# Mutating a nanobody against Ribonuclease P protein component 4

The surface that this nanobody covered on Ribonuclease P protein component 4 ran from one face of a helix, across neighboring loops, to a group of β-strands. Much of it was hydrophobic, with acidic side chains on the helix and basic ones along the loops and strands.

Target sequence: MDNKDAHRIAKKRIEYLLALAESEALRDNFLRGKRYVELARRIGLRTNTSMPKGFMYCRKCLNPLIPGKNCHVRLRSNRVVIHCHNCGNIKRIPYLKEKRKAKKCQGFQEPS

Starting nanobody: EVQLVESGGGLVQAGGSLRLSCVASGIMATHGGEAWYRQPPGNERDWVATISVTPAMLADSVKGRFTVSRDNAKNTLYLQMNSLEPEDTATYYCWDYDMGIWGQGTLVTVSS

A model of the two together, with the target as the first chain:
Amino acid sequence: MDNKDAHRIAKKRIEYLLALAESEALRDNFLRGKRYVELARRIGLRTNTSMPKGFMYCRKCLNPLIPGKNCHVRLRSNRVVIHCHNCGNIKRIPYLKEKRKAKKCQGFQEPS
Amino acid sequence: EVQLVESGGGLVQAGGSLRLSCVASGIMATHGGEAWYRQPPGNERDWVATISVTPAMLADSVKGRFTVSRDNAKNTLYLQMNSLEPEDTATYYCWDYDMGIWGQGTLVTVSS
Repeated sequence: MDNKDAHRIAKKRIEYLLALAESEALRDNFLRGKRYVELARRIGLRTNTSMPKGFMYCRKCLNPLIPGKNCHVRLRSNRVVIHCHNCGNIKRIPYLKEKRKAKKCQGFQEPS
Repeated sequence: EVQLVESGGGLVQAGGSLRLSCVASGIMATHGGEAWYRQPPGNERDWVATISVTPAMLADSVKGRFTVSRDNAKNTLYLQMNSLEPEDTATYYCWDYDMGIWGQGTLVTVSS
């Protein structure tokens, strides 16, 4: 089996497991949902296959994150705050536009 | 830089329909985000809908009335809103989880 086929198979298996994870989380089966994310992540690491874009999961407890059920997403100042209710983890994502703006505004430098 | 731009908001009578669009633009744009949130006047931003590895996940208050979809060729996320009620009045925002960015918002006003 060549690497192209291995990645294609891994991607399909990951997507299948993550669909199961979300289905279980929607039914409040968070332990089972977590297990499916763990399996998908393990496959991804073994096959150098990334998680699908836009899939939300807690990087601490590995539960799939369903807004309004087991997590909240808030905007605070210059960052997005994701609060996992399963383990209490809080992820803070810098607001990319403000990050770039702050970098751009730092134009003054000391003479060398 | 990546920018999300919402459009399609406006004034509509109760029972009416609107379709919101969120277009991602910029060099690193890959899709139009994953989620819709709304902020009613004087309230916090609430989750409305997410499209992930499963079909749409919807808040209970909008199930059966709203549909979320995506056109990756156009880097666009859609929110189809049917059977609108005055309680749906809010500024609607799209959100990209991977980049941690929000759009500027589009106002929806539903009159009785």

All structures and effects on binding were computed rather than measured. Numbering is sequential along each chain and follows no antibody scheme.

In the starting model, CDR2 lay against the target helix around E22, while CDR3 reached from the target's K53–M56 loop onto the strands, flanked by framework aromatics. Each variant was made from the baseline, the best design at that point, and compared with it.

## 1. T54Y

T54Y, in CDR2, was predicted to be strongly deleterious. The threonine had rested against target A19 and E22, hydrogen-bonding to E22 through both side chain and backbone. The variant could not be placed reliably, perhaps because a tyrosine ring was too large to sit so close to the helix.

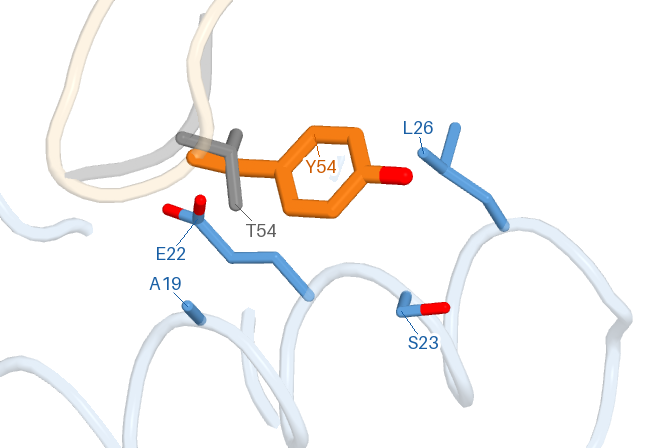
T54Y beside target A19, E22, S23 and L26, with the old side chain gray, the new one orange and target residues blue. Throughout, dashed lines are the polar contacts of just the one model drawn; only those that persist from model to model count as bonds in the text.

## 2. M57T+G100I

With M57T in CDR2 and G100I in CDR3, predicted binding was much weaker. Binder M57 had covered target L26 and I66, while G100 only grazed target V80 and I93–L96. No dependable pose emerged, and either shortening the methionine or crowding the glycine site could have been responsible.

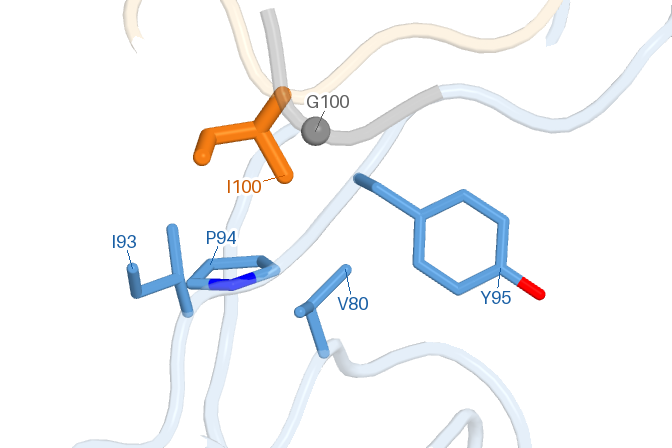
The G100I mutation near target V80, I93, P94 and Y95.

## 3. S52G

The CDR2 mutation S52G ranked far worse than the baseline. The serine had hydrogen-bonded to target E22, and without it the binding mode became uncertain. Loss of a hydroxyl suited to that carboxylate is the simplest reading, although glycine may also have loosened the loop.

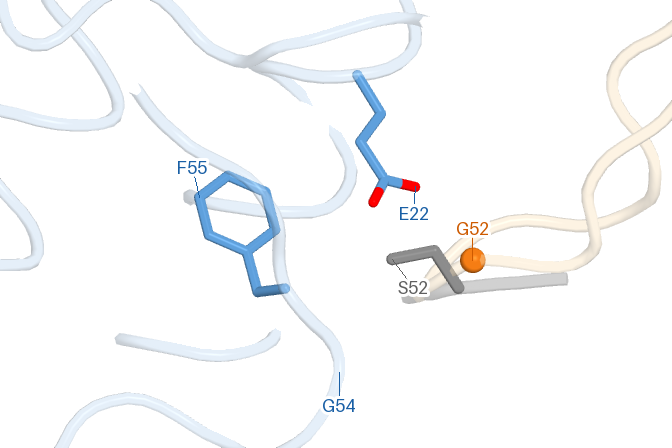
S52G with target E22, G54 and F55.

## 4. Y97G

Y97G, in CDR3, was expected to reduce affinity sharply. The tyrosine had bridged target G54, F55 and M56 in the loop and I82 and I93 on the strands, while hydrogen-bonding to target K91. Glycine gave no convincing complex, presumably because nothing remained to fill that space.

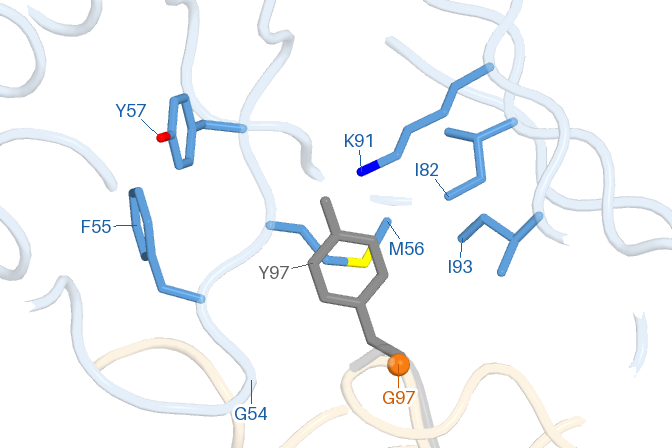
Y97G laid onto the earlier design's pose, among target G54–Y57, I82, K91 and I93.

## 5. S52V

S52V made predicted binding far weaker. Valine kept a side chain at this CDR2 position but could not donate a hydrogen bond to target E22, and the nanobody's placement was unresolved. Taken with S52G, this suggested that the hydroxyl itself mattered.

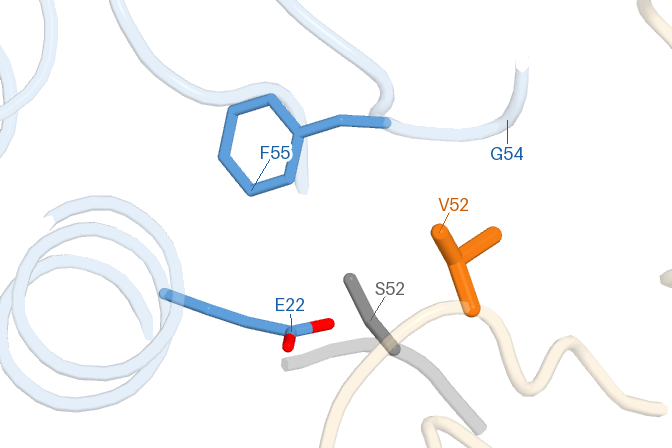
S52V alongside target E22, G54 and F55.

## 6. T54V

T54V ranked worse than the baseline. Valine, nearly the same shape as threonine, preserved the CDR2 packing against target A19 and E22 and the backbone hydrogen bond to E22. The side-chain hydrogen bond disappeared, as did the contact of binder V53 with target P52. Shape apparently maintained the pose, while the hydroxyl added something further.

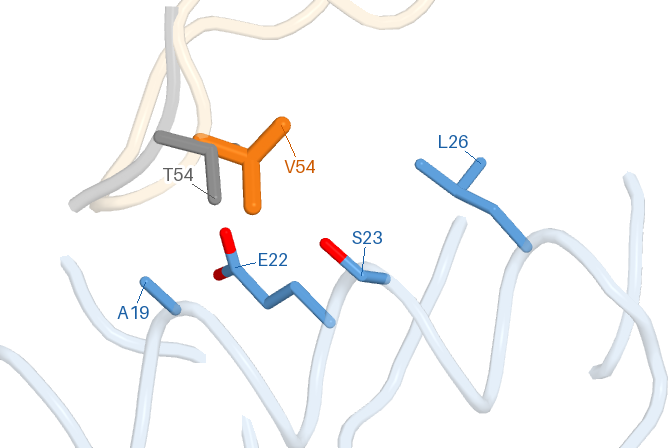
T54V against target A19, E22, S23 and L26.

## 7. Y97I+D98N

The CDR3 pair Y97I+D98N was predicted to be highly deleterious. Binder D98 had leaned on target K53 and hydrogen-bonded to the backbone of target G54. Asparagine removed a negative charge beside that lysine, and isoleucine lacked the ring and hydroxyl of Y97. The resulting pose was unreliable, and the two effects could not be separated.

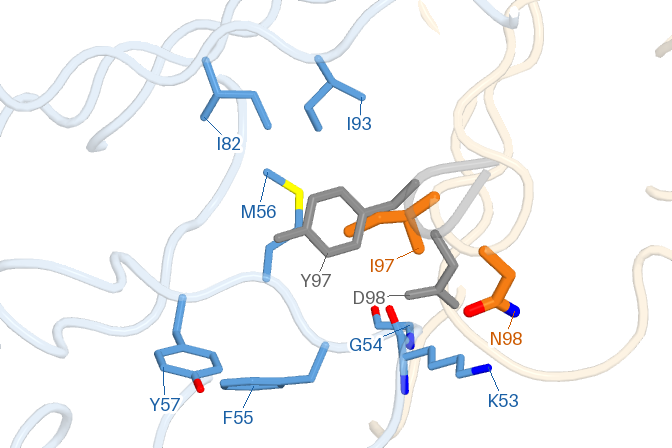
Y97I+D98N with target K53–Y57, I82 and I93.

## 8. M57S

M57S, in CDR2, was expected to reduce affinity greatly. A short, polar serine is a poor substitute for a flexible hydrophobic chain lying across target L26 and I66. Uncovering that patch probably explains the result, though the model was too uncertain to show new contacts.

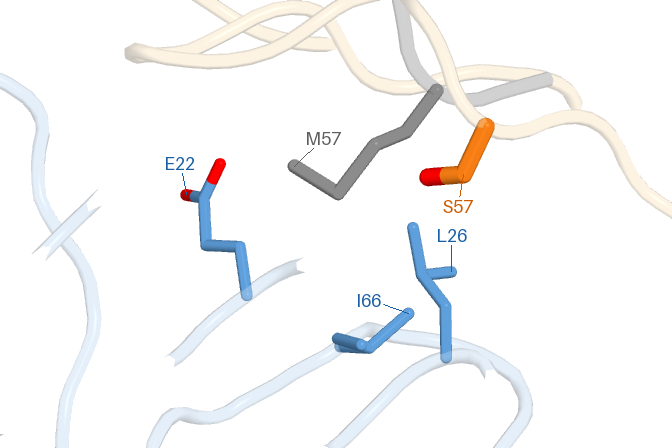
M57S near target E22, L26 and I66.

## 9. S52G+G100N

S52G+G100N, spanning CDR2 and CDR3, ranked far worse. It removed the serine's hydrogen bond to target E22 and added an amide near target V80 and I93, leaving no well-defined pose. Since S52G alone had carried a large penalty, this said little about the asparagine.

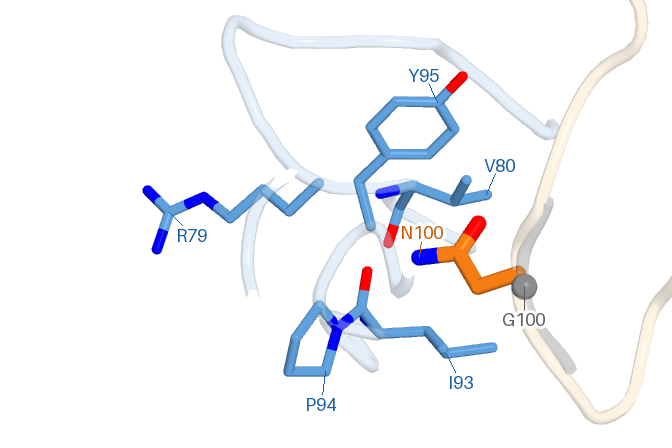
G100N laid onto the earlier design's pose, beside target R79, V80 and I93–Y95.

## 10. V53L+G100D

Predicted binding was much weaker for V53L+G100D. In CDR2, V53 had touched target L18 and P52, but the variant's contacts could not be assigned with confidence. Leucine may have fitted poorly, or the CDR3 aspartate may have pressed a charge against hydrophobic target V80 and I93.

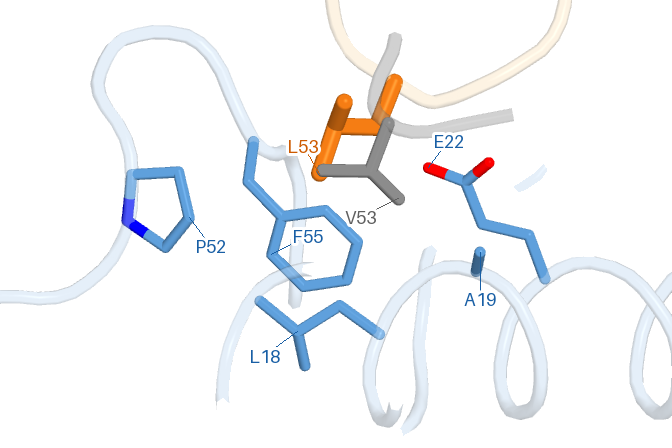
V53L among target L18, A19, E22, P52 and F55.

## 11. G100L

G100L, alone in CDR3, was predicted to be deleterious. Where glycine had merely brushed the surface, leucine packed against target I93, but the pose shifted. Binder Y97 lost target I82 and I93, and binder M99 lost target L96. The added bulk seems to have displaced more useful packing than it supplied.

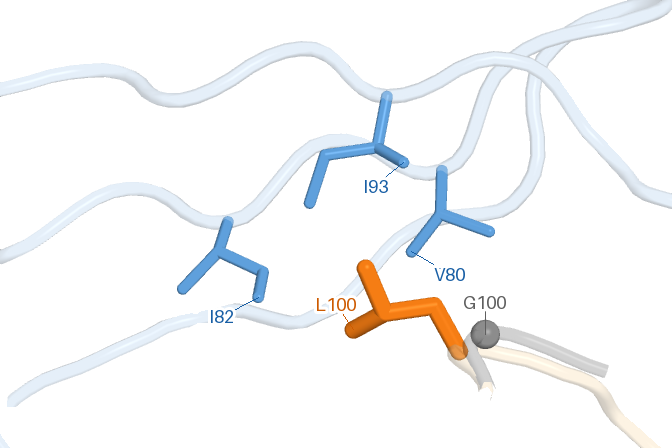
G100L next to target V80, I82 and I93.

## 12. T54A+I101N

T54A+I101N was expected to reduce affinity severely. Alanine removed the CDR2 hydroxyl that bonded to target E22, and asparagine replaced a hydrophobic CDR3 partner of target L96 with a polar one. Both were plausible losses, but no trustworthy structure emerged and neither was tested alone.

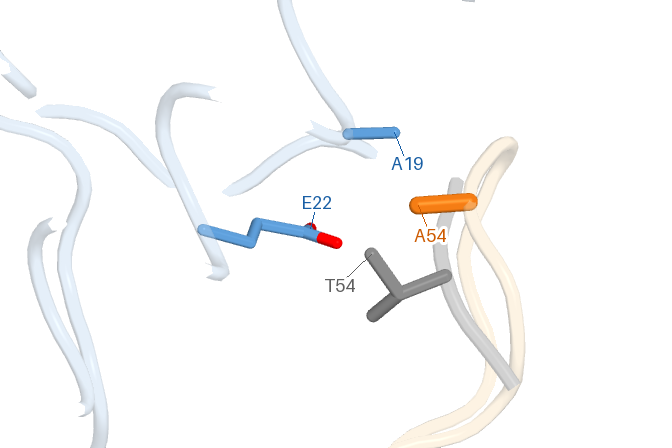
T54A beside target A19 and E22.

## 13. T30S+M57T

T30S in CDR1, combined with M57T in CDR2, ranked worse. Binder T30 had only skimmed target K53, and S30 made no lasting contact. Binder T57 retained target L26 but no longer reached I66, consistent with a need for length there, although the pair did not isolate that effect.

Elsewhere, binder V53 gained target F55, but T54 lost its backbone bond to target E22, and binder W95 and M99 lost target V73 and L96, respectively. The starting nanobody was still the baseline.

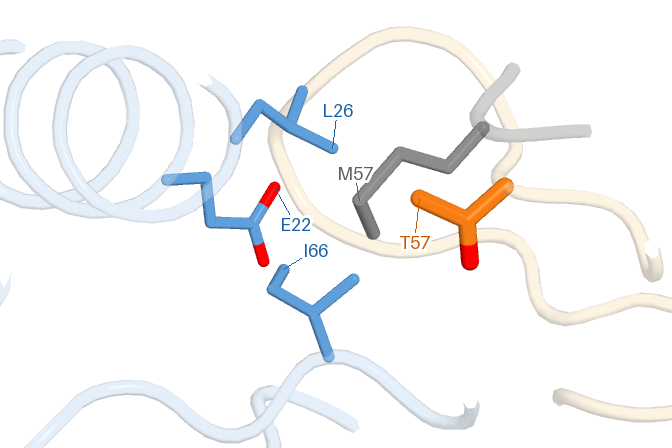
M57T with target E22, L26 and I66.

## 14. T30D+S52Q

T30D+S52Q was predicted to be strongly deleterious. An aspartate in CDR1 might have complemented nearby target K53, but glutamine in CDR2 was probably too long to reproduce the serine's bond to target E22. With no credible pose and two simultaneous changes, that remained conjecture.

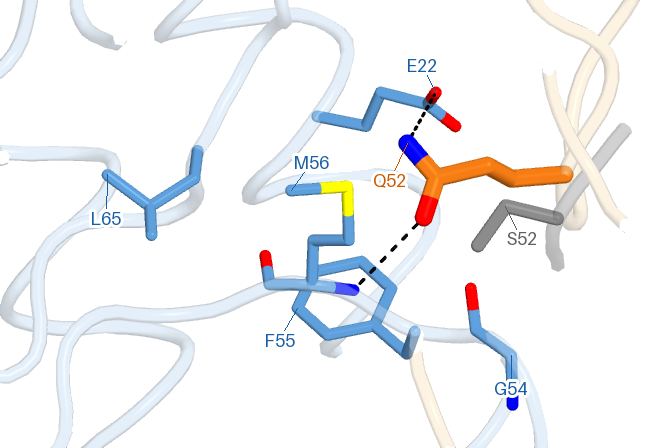
S52Q near target E22, G54, F55, M56 and L65.

## 15. M28D

M28D, in CDR1, was predicted to be beneficial and became the new baseline. Neither methionine nor aspartate contacted the target consistently. Farther away, binder M57 gained packing with target E22 and binder W102 with target Y95, while binder E34 lost its packing and D98 its hydrogen bond with target G54.

These scattered changes did not explain the gain. Longer-range attraction to a lysine- and arginine-rich target is one possibility.

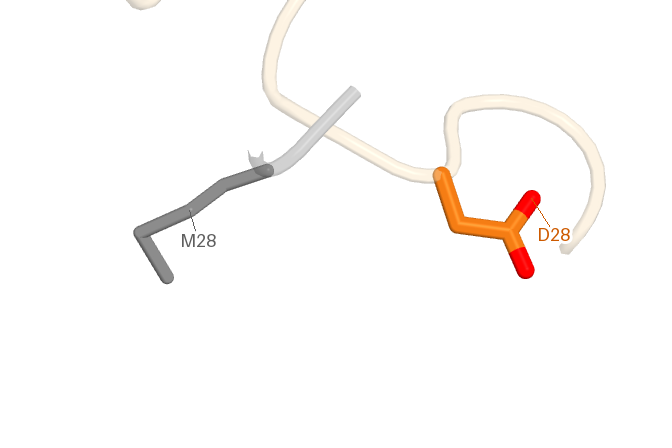
M28D with the old binder laid onto the new pose and no target residue close enough to draw.

## 16. G32L+E34V

The CDR1 pair G32L+E34V was expected to enhance affinity and was carried forward with M28D. Binder G32 had scarcely reached target G54, whereas L32 packed against target P52, G54 and F55 and formed a backbone-to-backbone hydrogen bond with target K53. Binder H31 also settled against that lysine.

Position 34 made no persistent target contact before or after. The structure therefore pointed to leucine covering the loop's nonpolar surface, but an indirect contribution from valine could not be excluded.

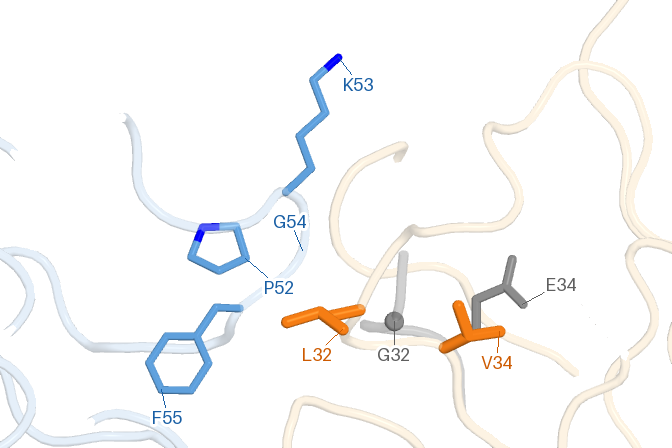
G32L+E34V with target P52, K53, G54 and F55.

## 17. A29D+G100I

A29D+G100I ranked far worse than the updated baseline. In CDR1, D29 formed a salt bridge with target K53 where alanine had had no regular partner. In CDR3, I100 packed against target V80 and I93, which glycine had only grazed.

However, binder W95 lost target V80, and binder Y97 lost both target I93 and its hydrogen bond to target K91. As with G100L, a larger residue appeared to compete with the aromatics for the same surface, though A29D may have shared the blame.

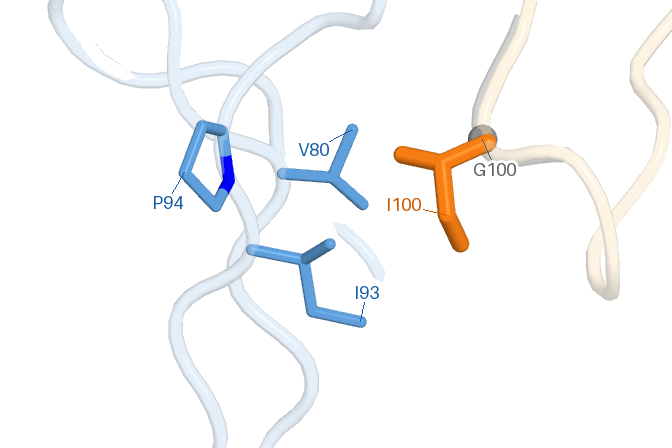
G100I against target V80, I93 and P94.

## 18. V53I+P55V

With V53I+P55V in CDR2, predicted binding was much weaker. Binder I53 kept valine's contacts with target L18, A19 and F55, lost target E15 and added a backbone hydrogen bond to target E22. Binder V55 reached target E22, L26 and I66 where proline had made no stable contact, and binder T54 regained target A19.

Meanwhile, binder L32 lost target G54, and binder W95 lost target M56 and V73. Extra packing at the helix may have unseated the other loops, or removing proline may have cost useful rigidity.

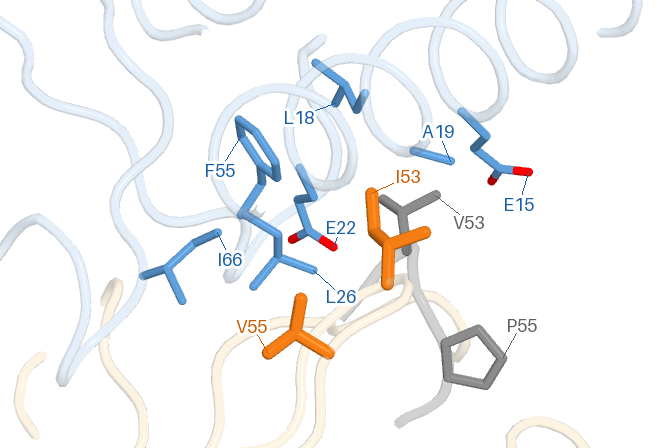
V53I+P55V among target E15, L18, A19, E22, L26, F55 and I66.

## The final design and what the target favors

The best design was M28D+G32L+E34V, which ranked better than the start and had a moderately confident predicted interface.

Final sequence: EVQLVESGGGLVQAGGSLRLSCVASGIDATHLGVAWYRQPPGNERDWVATISVTPAMLADSVKGRFTVSRDNAKNTLYLQMNSLEPEDTATYYCWDYDMGIWGQGTLVTVSS

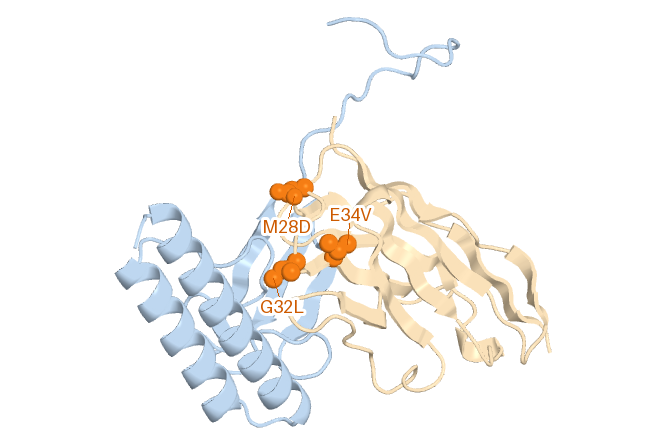
The final complex, with the target pale blue, the binder pale orange and side chains that differ from the start as orange spheres.

At the target helix, the predictions favored small hydroxyl residues, binder S52 and T54, hydrogen-bonded to target E22. Beside them, compact V53 met target L18 and A19, and the long hydrophobic M57 spanned target L26 and I66.

Over the strands, the modelled interface rested on binder aromatics W95, Y97 and W102, with Y97 also bonding to target K91. Framework Y37 and W47 covered target V73 and P67, and framework E44 paired with target R74 and R76, but of all these residues only Y97 was mutated. In CDR1, the predictions favored aspartate at 28 and, together with V34, a leucine at 32 lying on the target's P52–F55 loop.

They argued against removing the CDR2 hydroxyls, shortening binder M57 or giving up the Y97 ring. Binder position 100 was best left as glycine, since every variant that replaced it ranked worse, although only leucine was tested alone. New contacts were not favored when they came at the expense of the CDR3 aromatic packing.